# Mutations in a minibinder against 8-oxo-dGTP diphosphatase

Target, a bacterial 8-oxo-dGTP diphosphatase: MNEHPHYLVAAGLIWRTDGQVLISRRLDSSAHAGCWELPGGKVEEGETVSQALVREIQEELAVVIEAGTEFNRVTHDYGSYTVTLVGLHARFIGGEPQALGVAEWRWIDPAEMLTFTFPPANTRLFEAKWNEQPQ

Starting minibinder: MRSEKEVLEEILQSLMRLYDIFQEAVEEADRRGELSEEEKRRLEYIGMDMRLAMAIVFILKKRAS

A model of the two together, with the target as the first chain:
Amino acid sequence: MNEHPHYLVAAGLIWRTDGQVLISRRLDSSAHAGCWELPGGKVEEGETVSQALVREIQEELAVVIEAGTEFNRVTHDYGSYTVTLVGLHARFIGGEPQALGVAEWRWIDPAEMLTFTFPPANTRLFEAKWNEQPQ
Amino acid sequence: MRSEKEVLEEILQSLMRLYDIFQEAVEEADRRGELSEEEKRRLEYIGMDMRLAMAIVFILKKRAS
């Protein structure tokens, strides 16, 4: 019987009209210091993944987005809890990004993503599911 | 015979052209009033999937080296 909690985490691939996407850098100074990520956060009780993404982006970056369709999800079992990271497309609506809950933010060409260091879970969102052998 | 990296580059260039054609067609249909708000939104997210596919193909190309 599984007695461990499950957490959902929303991650946004937030598109600007010119085709650039928004990434943010963690404040954490641990072993992941300097890591970039798709912005987002934990889904709270009573909200959908889309609602969580909209809320987290407003809180962390002070921007307004429209959450859209899911492009991928990955689940990882840490033993004491399980995390499902849900990647959603989102449309940038407005506001000037501010580093309110992150160390830094950038608009980048998606082709440049490999030039930045991402945590493994974020990287798995972009990979073809062949690593998981979905056949 | 082309290498895997060369094939992925061609796919990337083809996706870019297709995306441009797709966007132009959607804009034209929108100008004619042929799209509901739900249809516009659906097409916009299809466009995002196309752009994500381009990014993934680029990543695969880098891994081929």
């Amino acid at each position: 019987m599984n007695e461990h909690p499950h957490y959902l985490v929303a991650a946004g691939l937030i598109w600007r009209t010119d085709g650039q996407v928004l990434i943010s850098r963690r404040l954490d100074s641990s072993a992941h210091a300097g890591c970039w990520e798709l912005p987002g956060g934990k889904v709270e009780e009573g909200e959908t993944v889309s609602q969580a993404l909209v809320r987290e982006i407003q809180e962390e970056l002070a921007v307004v987005i429209e959450a859209g369709t899911e492009f991928n999800r990955v689940t990882h079992d840490y033993g004491s809890y399980t995390v499902t990271l849900v990647g959603l497309h989102a449309r940038f609506i407005g506001g000037e990004p501010q580093a309110l809950g992150v160390a830094e933010w950038r608009w980048i060409d998606p082709a440049e993503m490999l030039t930045f260091t991402f945590p493994p879970a974020n990287t798995r969102l972009f990979e073809a599911k062949w690593n998981e052998q979905p056949q | 015979m082309r290498s895997e990296k060369e094939v992925l580059e061609e796919i990337l260039q083809s996706l870019m052209r297709l995306y441009d054609i797709f966007q132009e067609a959607v804009e034209e249909a929108d100008r004619r009033g042929e799209l509901s708000e739900e249809e516009k939104r659906r097409l916009e997210y299809i466009g995002m999937d196309m752009r994500l596919a381009m990014a993934i193909v680029f990543i695969l190309k880098k891994r081929a080296s």

All structures and binding effects described here were computed, and none was measured.

1. The first variant combined Y45M and R63E in the binder's second helix. Tyr45 had packed against the target's strand residues Gly68, Thr69 and His89, while Arg63 only grazed its Glu127. Compared with the parent (the best design so far, here the starting one), predicted binding was far worse. No reliable complex emerged. Losing the broad aromatic ring was a plausible cause, though the charge reversal may have contributed.

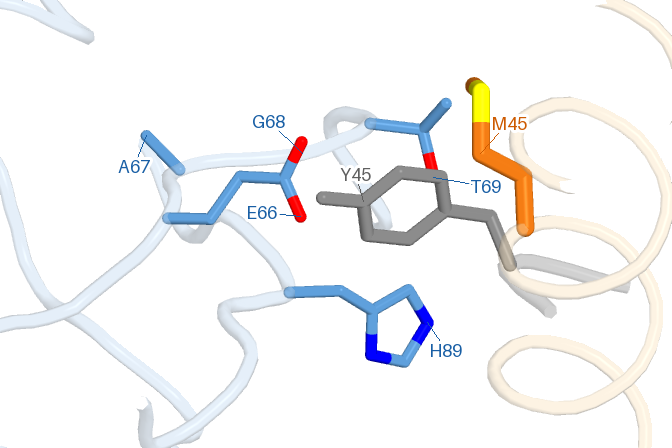
Y45M, laid onto the parent's pose near target Gly68, Thr69 and His89, with the old side chain gray, the new one orange and target residues blue. These views use one predicted model apiece and draw its polar contacts as dashes; the text follows the consensus of the predictions, so the two can differ.

2. R51G removed a side chain that had lain against the target's Trp15 and Gly19. The variant was dropped, with much poorer predicted binding and no dependable pose. Glycine offers little packing surface and tends to loosen a helix, and this parent perhaps had too little grip elsewhere to compensate.

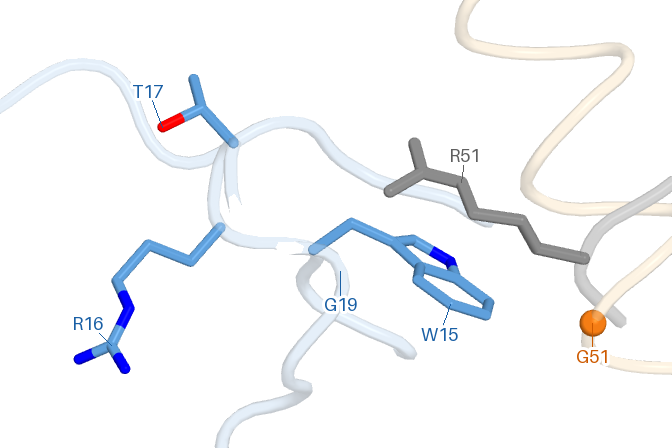
R51G beside target Trp15, Thr17 and Gly19.

3. M48G truncated a methionine that had nestled among the target's Trp15, His89 and Arg91. The computed effect was strongly unfavorable. The binder's placement became uncertain, probably because nothing was left to cover this patch of the target's strands.

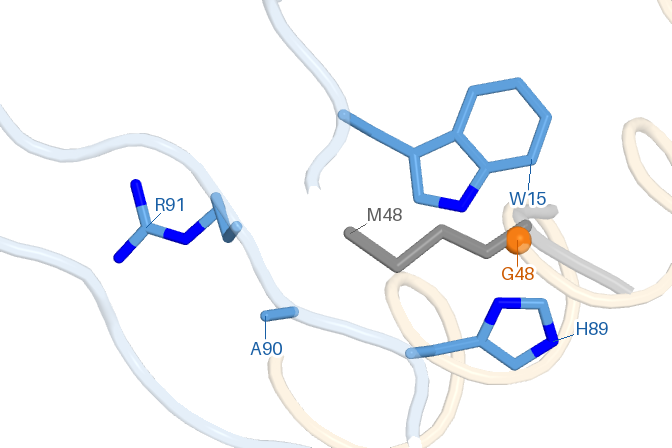
M48G on the parent's pose, with target Trp15, His89 and Arg91.

4. R41T and Y45H altered successive turns of the second helix. Arg41 had formed a salt bridge with the target's Glu66, and Tyr45 had covered its Gly68, Thr69 and His89. Together they made for a far worse binder in the prediction, with no trustworthy arrangement of the chains. Threonine cannot form a salt bridge, and histidine has a smaller, more polar ring than tyrosine; either could have mattered.

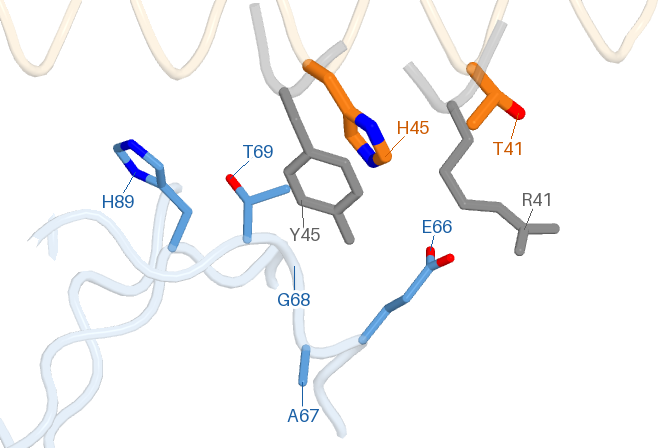
R41T and Y45H near target Glu66, Gly68, Thr69 and His89.

5. D49S replaced the aspartate that hydrogen-bonded to the target's His89. Carrying it, the binder was expected to interact much more weakly than the parent. No well-defined complex was obtained. Serine can form hydrogen bonds, but it is shorter and uncharged, and may have been a poor partner for the histidine at this distance.

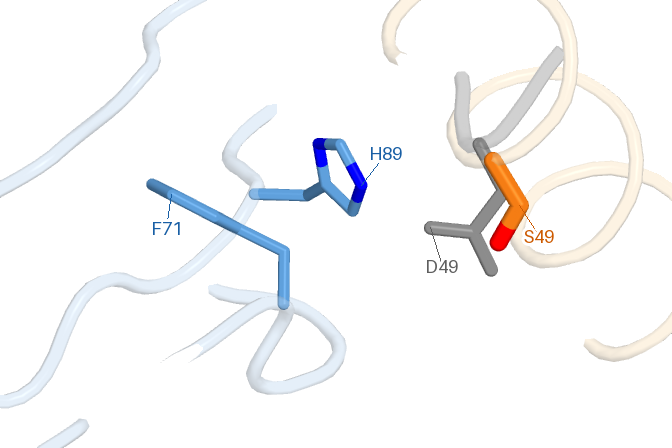
D49S on the parent's pose, with target Phe71 and His89.

6. M48Q put an amide in place of the methionine lying on the target's Trp15, His89 and Arg91. In the model, this variant seemed to bind far less strongly than the parent, and its position was unresolved. Since glutamine has about the reach of methionine, the site apparently needed nonpolar character as well as length.

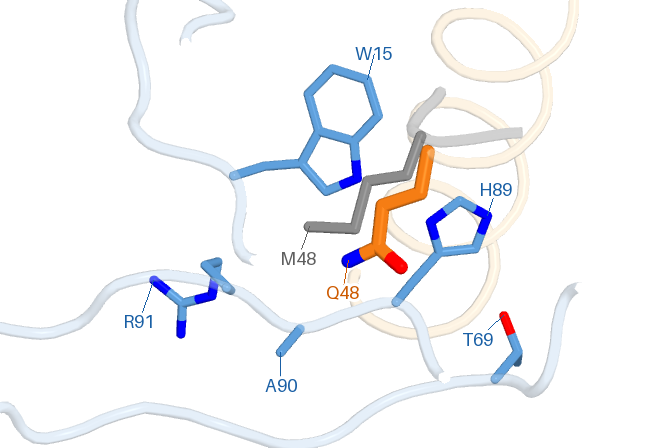
M48Q on the parent's pose, with target Trp15, His89 and Arg91.

7. A55I and I56V changed adjacent residues of the second helix. Ala55 had rested on the target's Pro110, and Ile56 had only brushed its Phe126. Predicted binding was judged better, and the variant became the parent. Ile55 reached the target's Pro110, Met113 and Phe126, and Val56 settled against Phe126. The binder's Phe58 shifted from target Ala111 to Leu114, while its Tyr45 lost touch with Thr69. The pair probably fitted the nonpolar surface of the target's helices more closely, although their separate contributions were unknown.

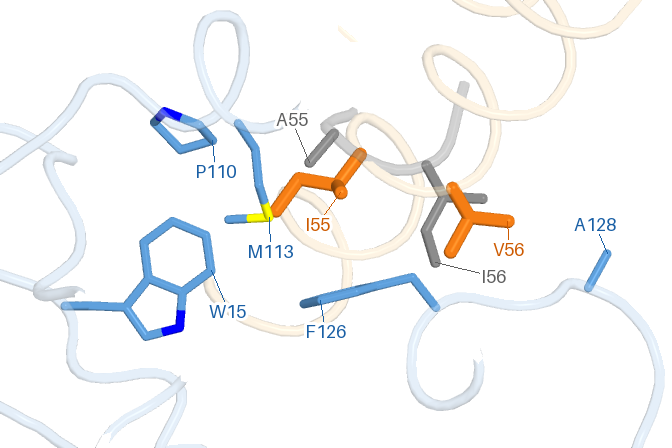
A55I and I56V with target Pro110, Met113 and Phe126.

8. D49L exchanged the hydrogen-bonding partner of the target's His89 for a hydrocarbon of similar shape. It was discarded, as computed binding fell sharply and no credible pose remained. Taken with the serine result, this suggested that the histidine favored a carboxylate, for which neither a small hydroxyl nor nonpolar bulk could substitute.

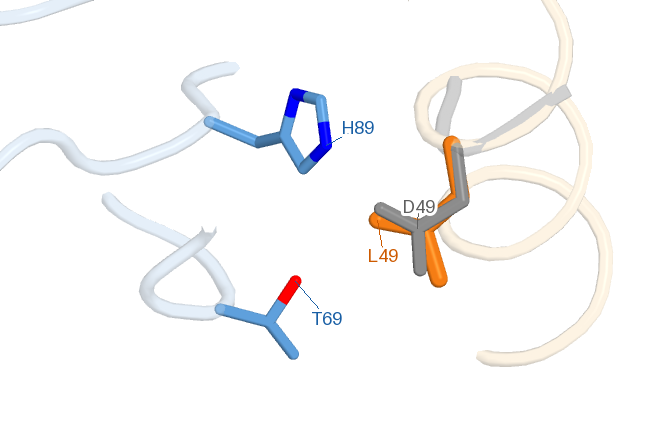
D49L on the parent's pose, with target Thr69 and His89.

9. Y45S and L52V shortened two binder side chains. Tyr45 had contacted the target's Gly68 and His89, and Leu52 its Phe71, His89 and Phe126. The pair was predicted to be highly unfavorable, and the binder found no definite seat. Both mutations withdrew packing from around His89, and valine may also have fallen short of the phenylalanines.

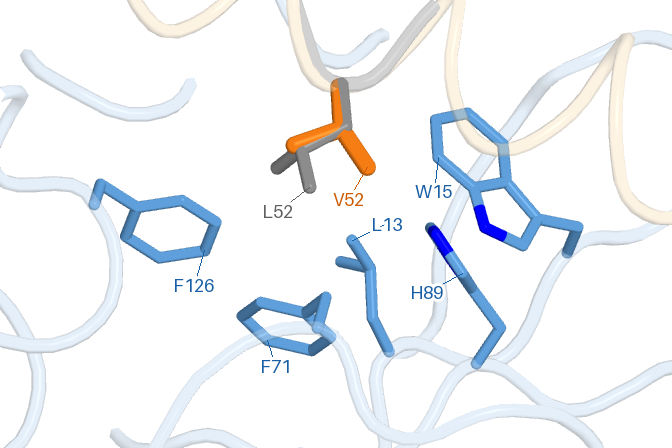
L52V on the parent's pose, with target Phe71, His89 and Phe126.

10. I59M and K62F lay near the end of the second helix, where Ile59 had packed on the target's Leu114 and Phe126, and Lys62 on Leu114. They made for a much poorer binder by prediction, with no secure docking. A longer side chain at 59 or a rigid ring at 62 might have crowded Leu114, but the earlier contacts did not settle the cause.

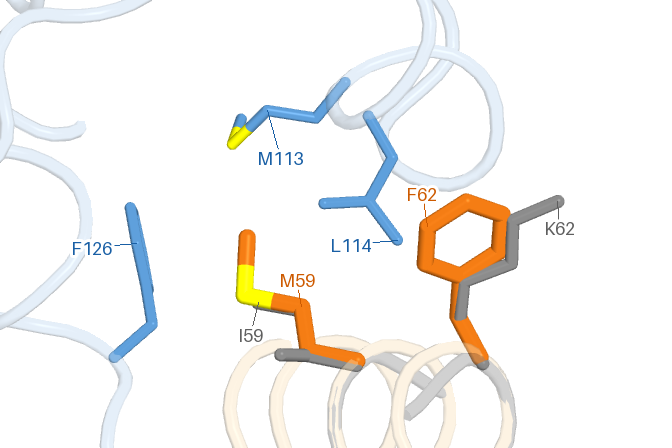
I59M and K62F with target Met113, Leu114 and Phe126.

11. Y45H was paired with R51M. Tyr45 had lain on the target's Gly68 and His89; Arg51 had packed on its Trp15 and Gly19 and hydrogen-bonded to the Gly19 backbone. The modelled interaction was far weaker than the parent's, and its geometry could not be established. Methionine could not donate that hydrogen bond, but the histidine, shared with variant 4, could equally have been responsible.

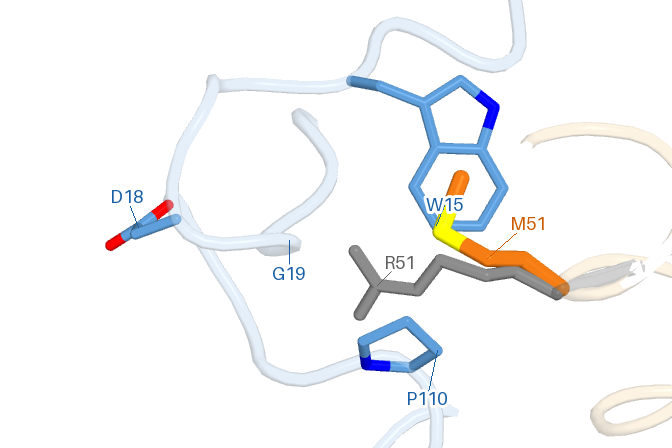
R51M on the parent's pose, with target Trp15, Gly19 and Pro110.

12. M48R and F58Y added polar groups at two packing positions. Met48 had sat among the target's Trp15, His89 and Arg91, and Phe58 against its Leu114. The variant appeared, computationally, to bind much less strongly, and yielded no convincing complex. A positive charge beside Arg91 was a likely liability, though the tyrosine's effect could not be separated.

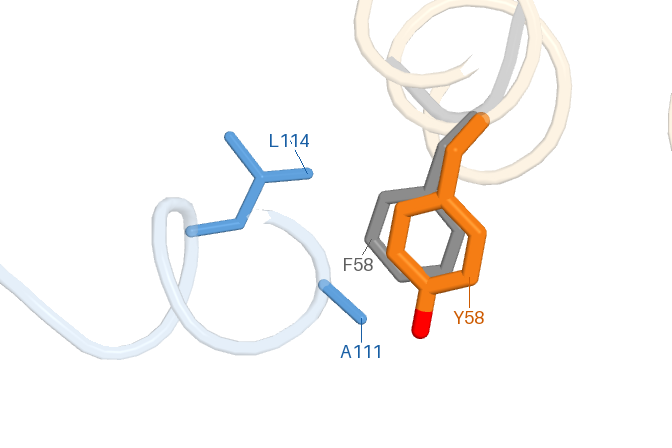
F58Y on the parent's pose, with target Ala111 and Leu114.

13. M48H introduced a ring where methionine had met the target's Trp15, His89 and Arg91. Against the parent, its predicted binding was judged far worse, and the pose was indeterminate. A stiff, polar imidazole presumably could not mold itself to these residues as the flexible thioether had.

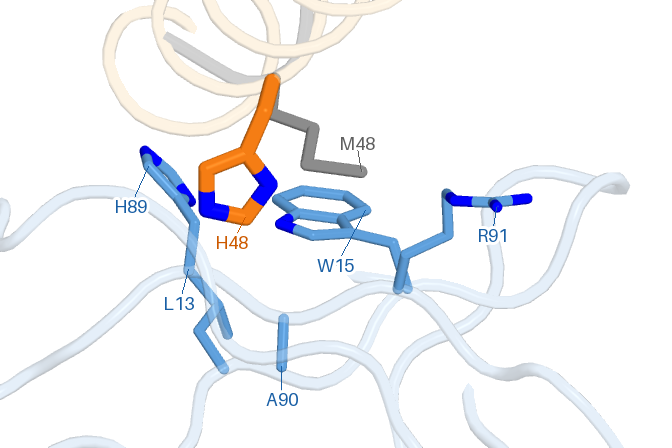
M48H on the parent's pose, with target Trp15, His89 and Arg91.

14. R51Y came with L60T. Arg51 had engaged the target's Trp15 and the backbone of its Gly19, whereas Leu60 had no persistent target contact in this parent. The variant was set aside, with far weaker expected binding and no reliable placement. Tyrosine may have been too bulky beside Trp15, or threonine, a poor helix former, may have unsettled the binder itself.

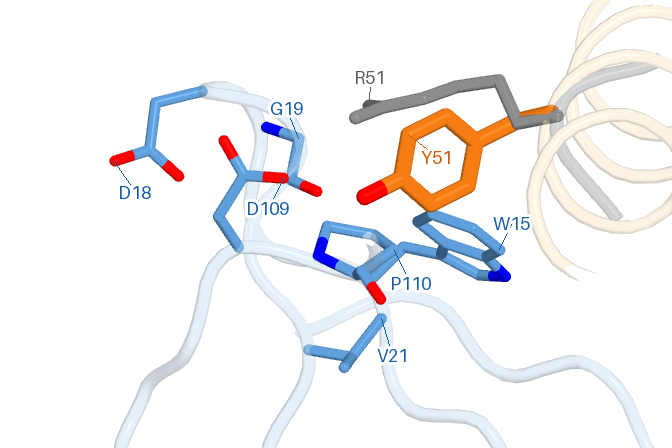
R51Y on the parent's pose, with target Trp15, Gly19 and Pro110.

15. Y45W and R51E enlarged the ring that lay on the target's Gly68 and His89 and reversed the charge beside its Trp15 and Gly19. The predicted effect was heavily unfavorable, leaving the complex ill-defined. Glutamate cannot donate a hydrogen bond to a backbone carbonyl, and tryptophan may have fitted the strand surface poorly; neither was examined alone.

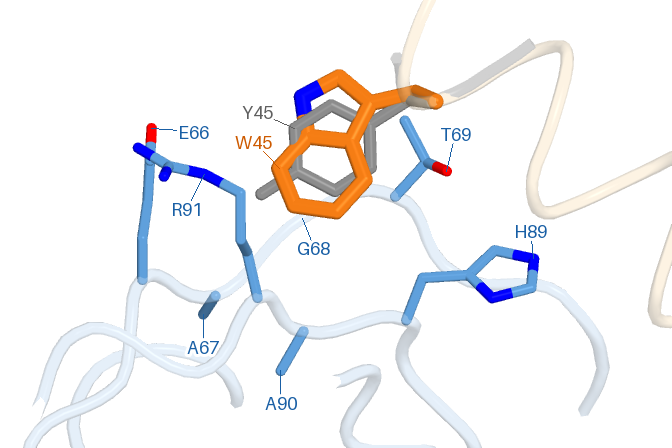
Y45W near target Gly68, Thr69 and His89.

16. R51G was combined with F58Q. Arg51 had packed on the target's Trp15 and Gly19 and bonded to the Gly19 backbone, while Phe58 had leaned on its Leu114. The pair made for a better predicted binder and was carried forward. Gln58 hydrogen-bonded to the target backbone at Pro110, Ala111, Met113 and Leu114, and packed on Ala111 and Leu114. Gly51 only skimmed the target's Trp15 and Pro110, but the binder's first helix joined in: Tyr19 packed on target Gly19 and bonded to its backbone, and Met16 met target Ala111. An amide suits the exposed backbone at a helix end, and removing arginine may have made room for Tyr19. The contrast with variant 2 suggested that glycine's effect depended on Gln58, the mutations at 55 and 56, or both.

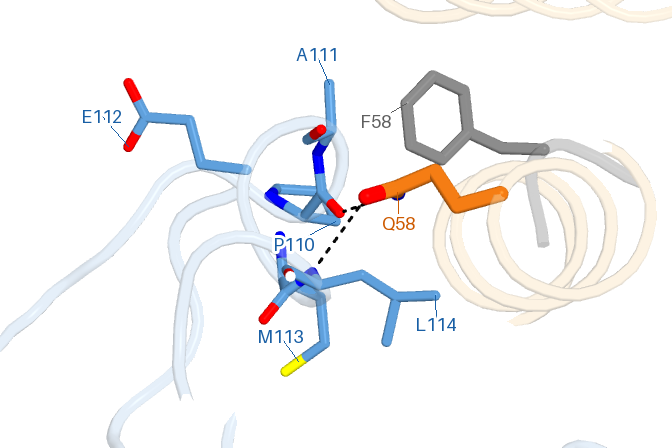
F58Q with target Pro110, Ala111, Met113 and Leu114.

17. I59V trimmed a methyl group from a residue touching the target's Leu114, Phe126 and Glu127. Carrying it, the binder formed a stronger modelled interaction than the parent, which it replaced. Val59 kept Leu114 and Phe126 but no longer touched Glu127, and the binder's Val56 gained contact with target Ala128. The smaller branched side chain may have let this end of the helix sit more snugly.

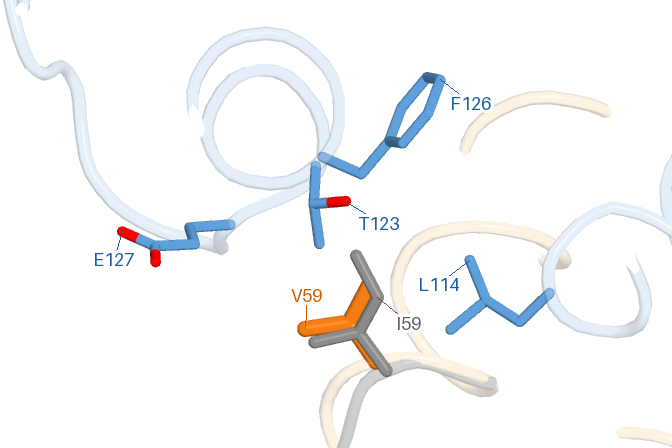
I59V with target Leu114, Phe126 and Glu127.

18. L52A and M54Q replaced two nonpolar residues. Leu52 had packed on the target's Phe71, His89 and Phe126, and Met54 on its Pro110 and Ala111. The variant seemed to bind less strongly in the prediction and was not kept. Ala52 made only glancing contact with target Leu13, Trp15 and His89, while Gln54 traded packing for a hydrogen bond to the Ala111 backbone. The binder's Val56 also lost target Ala128, and its Val59 lost Phe126. One new polar contact apparently could not repay so much lost packing.

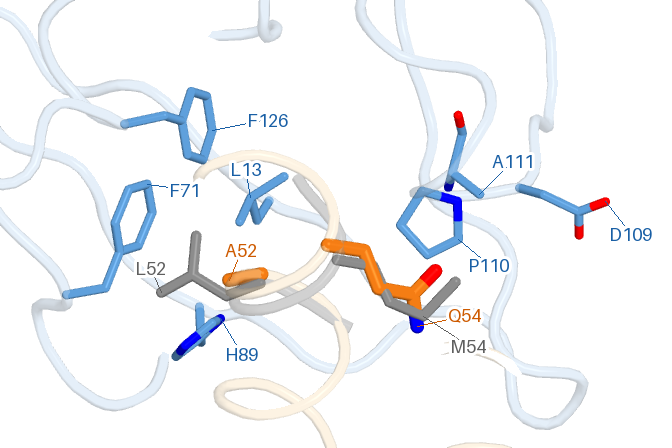
L52A and M54Q with target Phe71, His89, Pro110, Ala111 and Phe126.

19. R41W was joined with Q58E. Arg41 had bridged to the target's Glu66, though close to the like charge of its Arg91, and Gln58 had bonded to the target backbone between Pro110 and Leu114. Predicted binding was judged worse, so the parent stood. Trp41 packed on Arg91 without the salt bridge, and Glu58 retained packing on Ala111 and Leu114 without the hydrogen bonds. Glutamate lacks the amide's ability to donate to carbonyls, but either loss could have explained the decline.

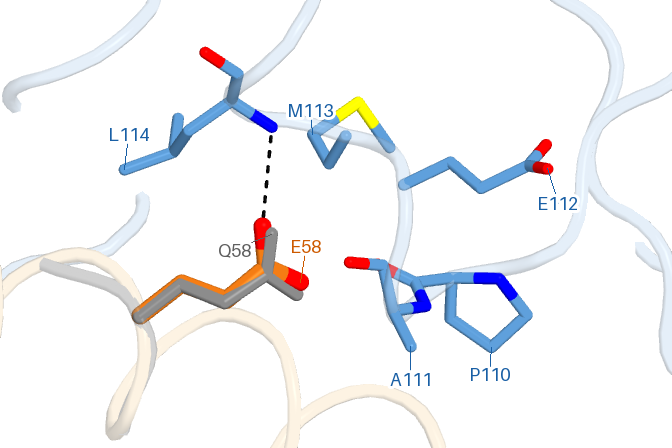
Q58E with target Pro110, Ala111, Met113 and Leu114.

The best design was variant 17, carrying R51G, A55I, I56V, F58Q and I59V. It had a confidently modelled interface and was predicted to bind far better than the starting design.

Final minibinder: MRSEKEVLEEILQSLMRLYDIFQEAVEEADRRGELSEEEKRRLEYIGMDMGLAMIVVQVLKKRAS

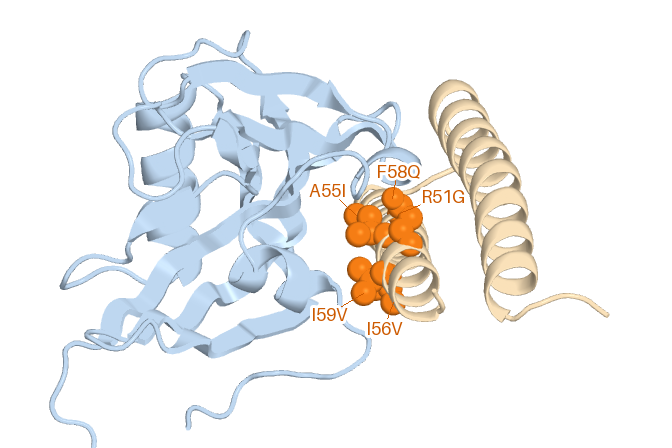
The final complex, with the target pale blue, the binder pale orange and side chains differing from the start as orange spheres.

Along the target's strands, the predictions favored a flexible nonpolar side chain at binder position 48 and a carboxylate at 49, both meeting target His89. Met48 and Asp49 had the clearest support, since every single mutation of either was strongly unfavorable. The binder's Tyr45 on Gly68 and His89, Leu52 against the phenylalanines, and Arg41 opposite Glu66 also appeared worth keeping, although they were changed only in pairs. Binder Glu44 supplied an untested salt bridge to target Arg91.

Around the target's Pro110, Met113, Leu114 and Phe126, the predictions favored closely fitted branched side chains: isoleucine at binder position 55 and valine at 56 and 59. Gln58 satisfied the neighboring target backbone, and Gly51 was accommodated in that setting, with the binder's Tyr19 reaching target Gly19. They argued against polar or truncated residues at 48, loss of the carboxylate at 49 and removal of Arg51 from an otherwise unchanged starting design, and less directly against shrinking Leu52 or replacing the amide at 58 with an acid.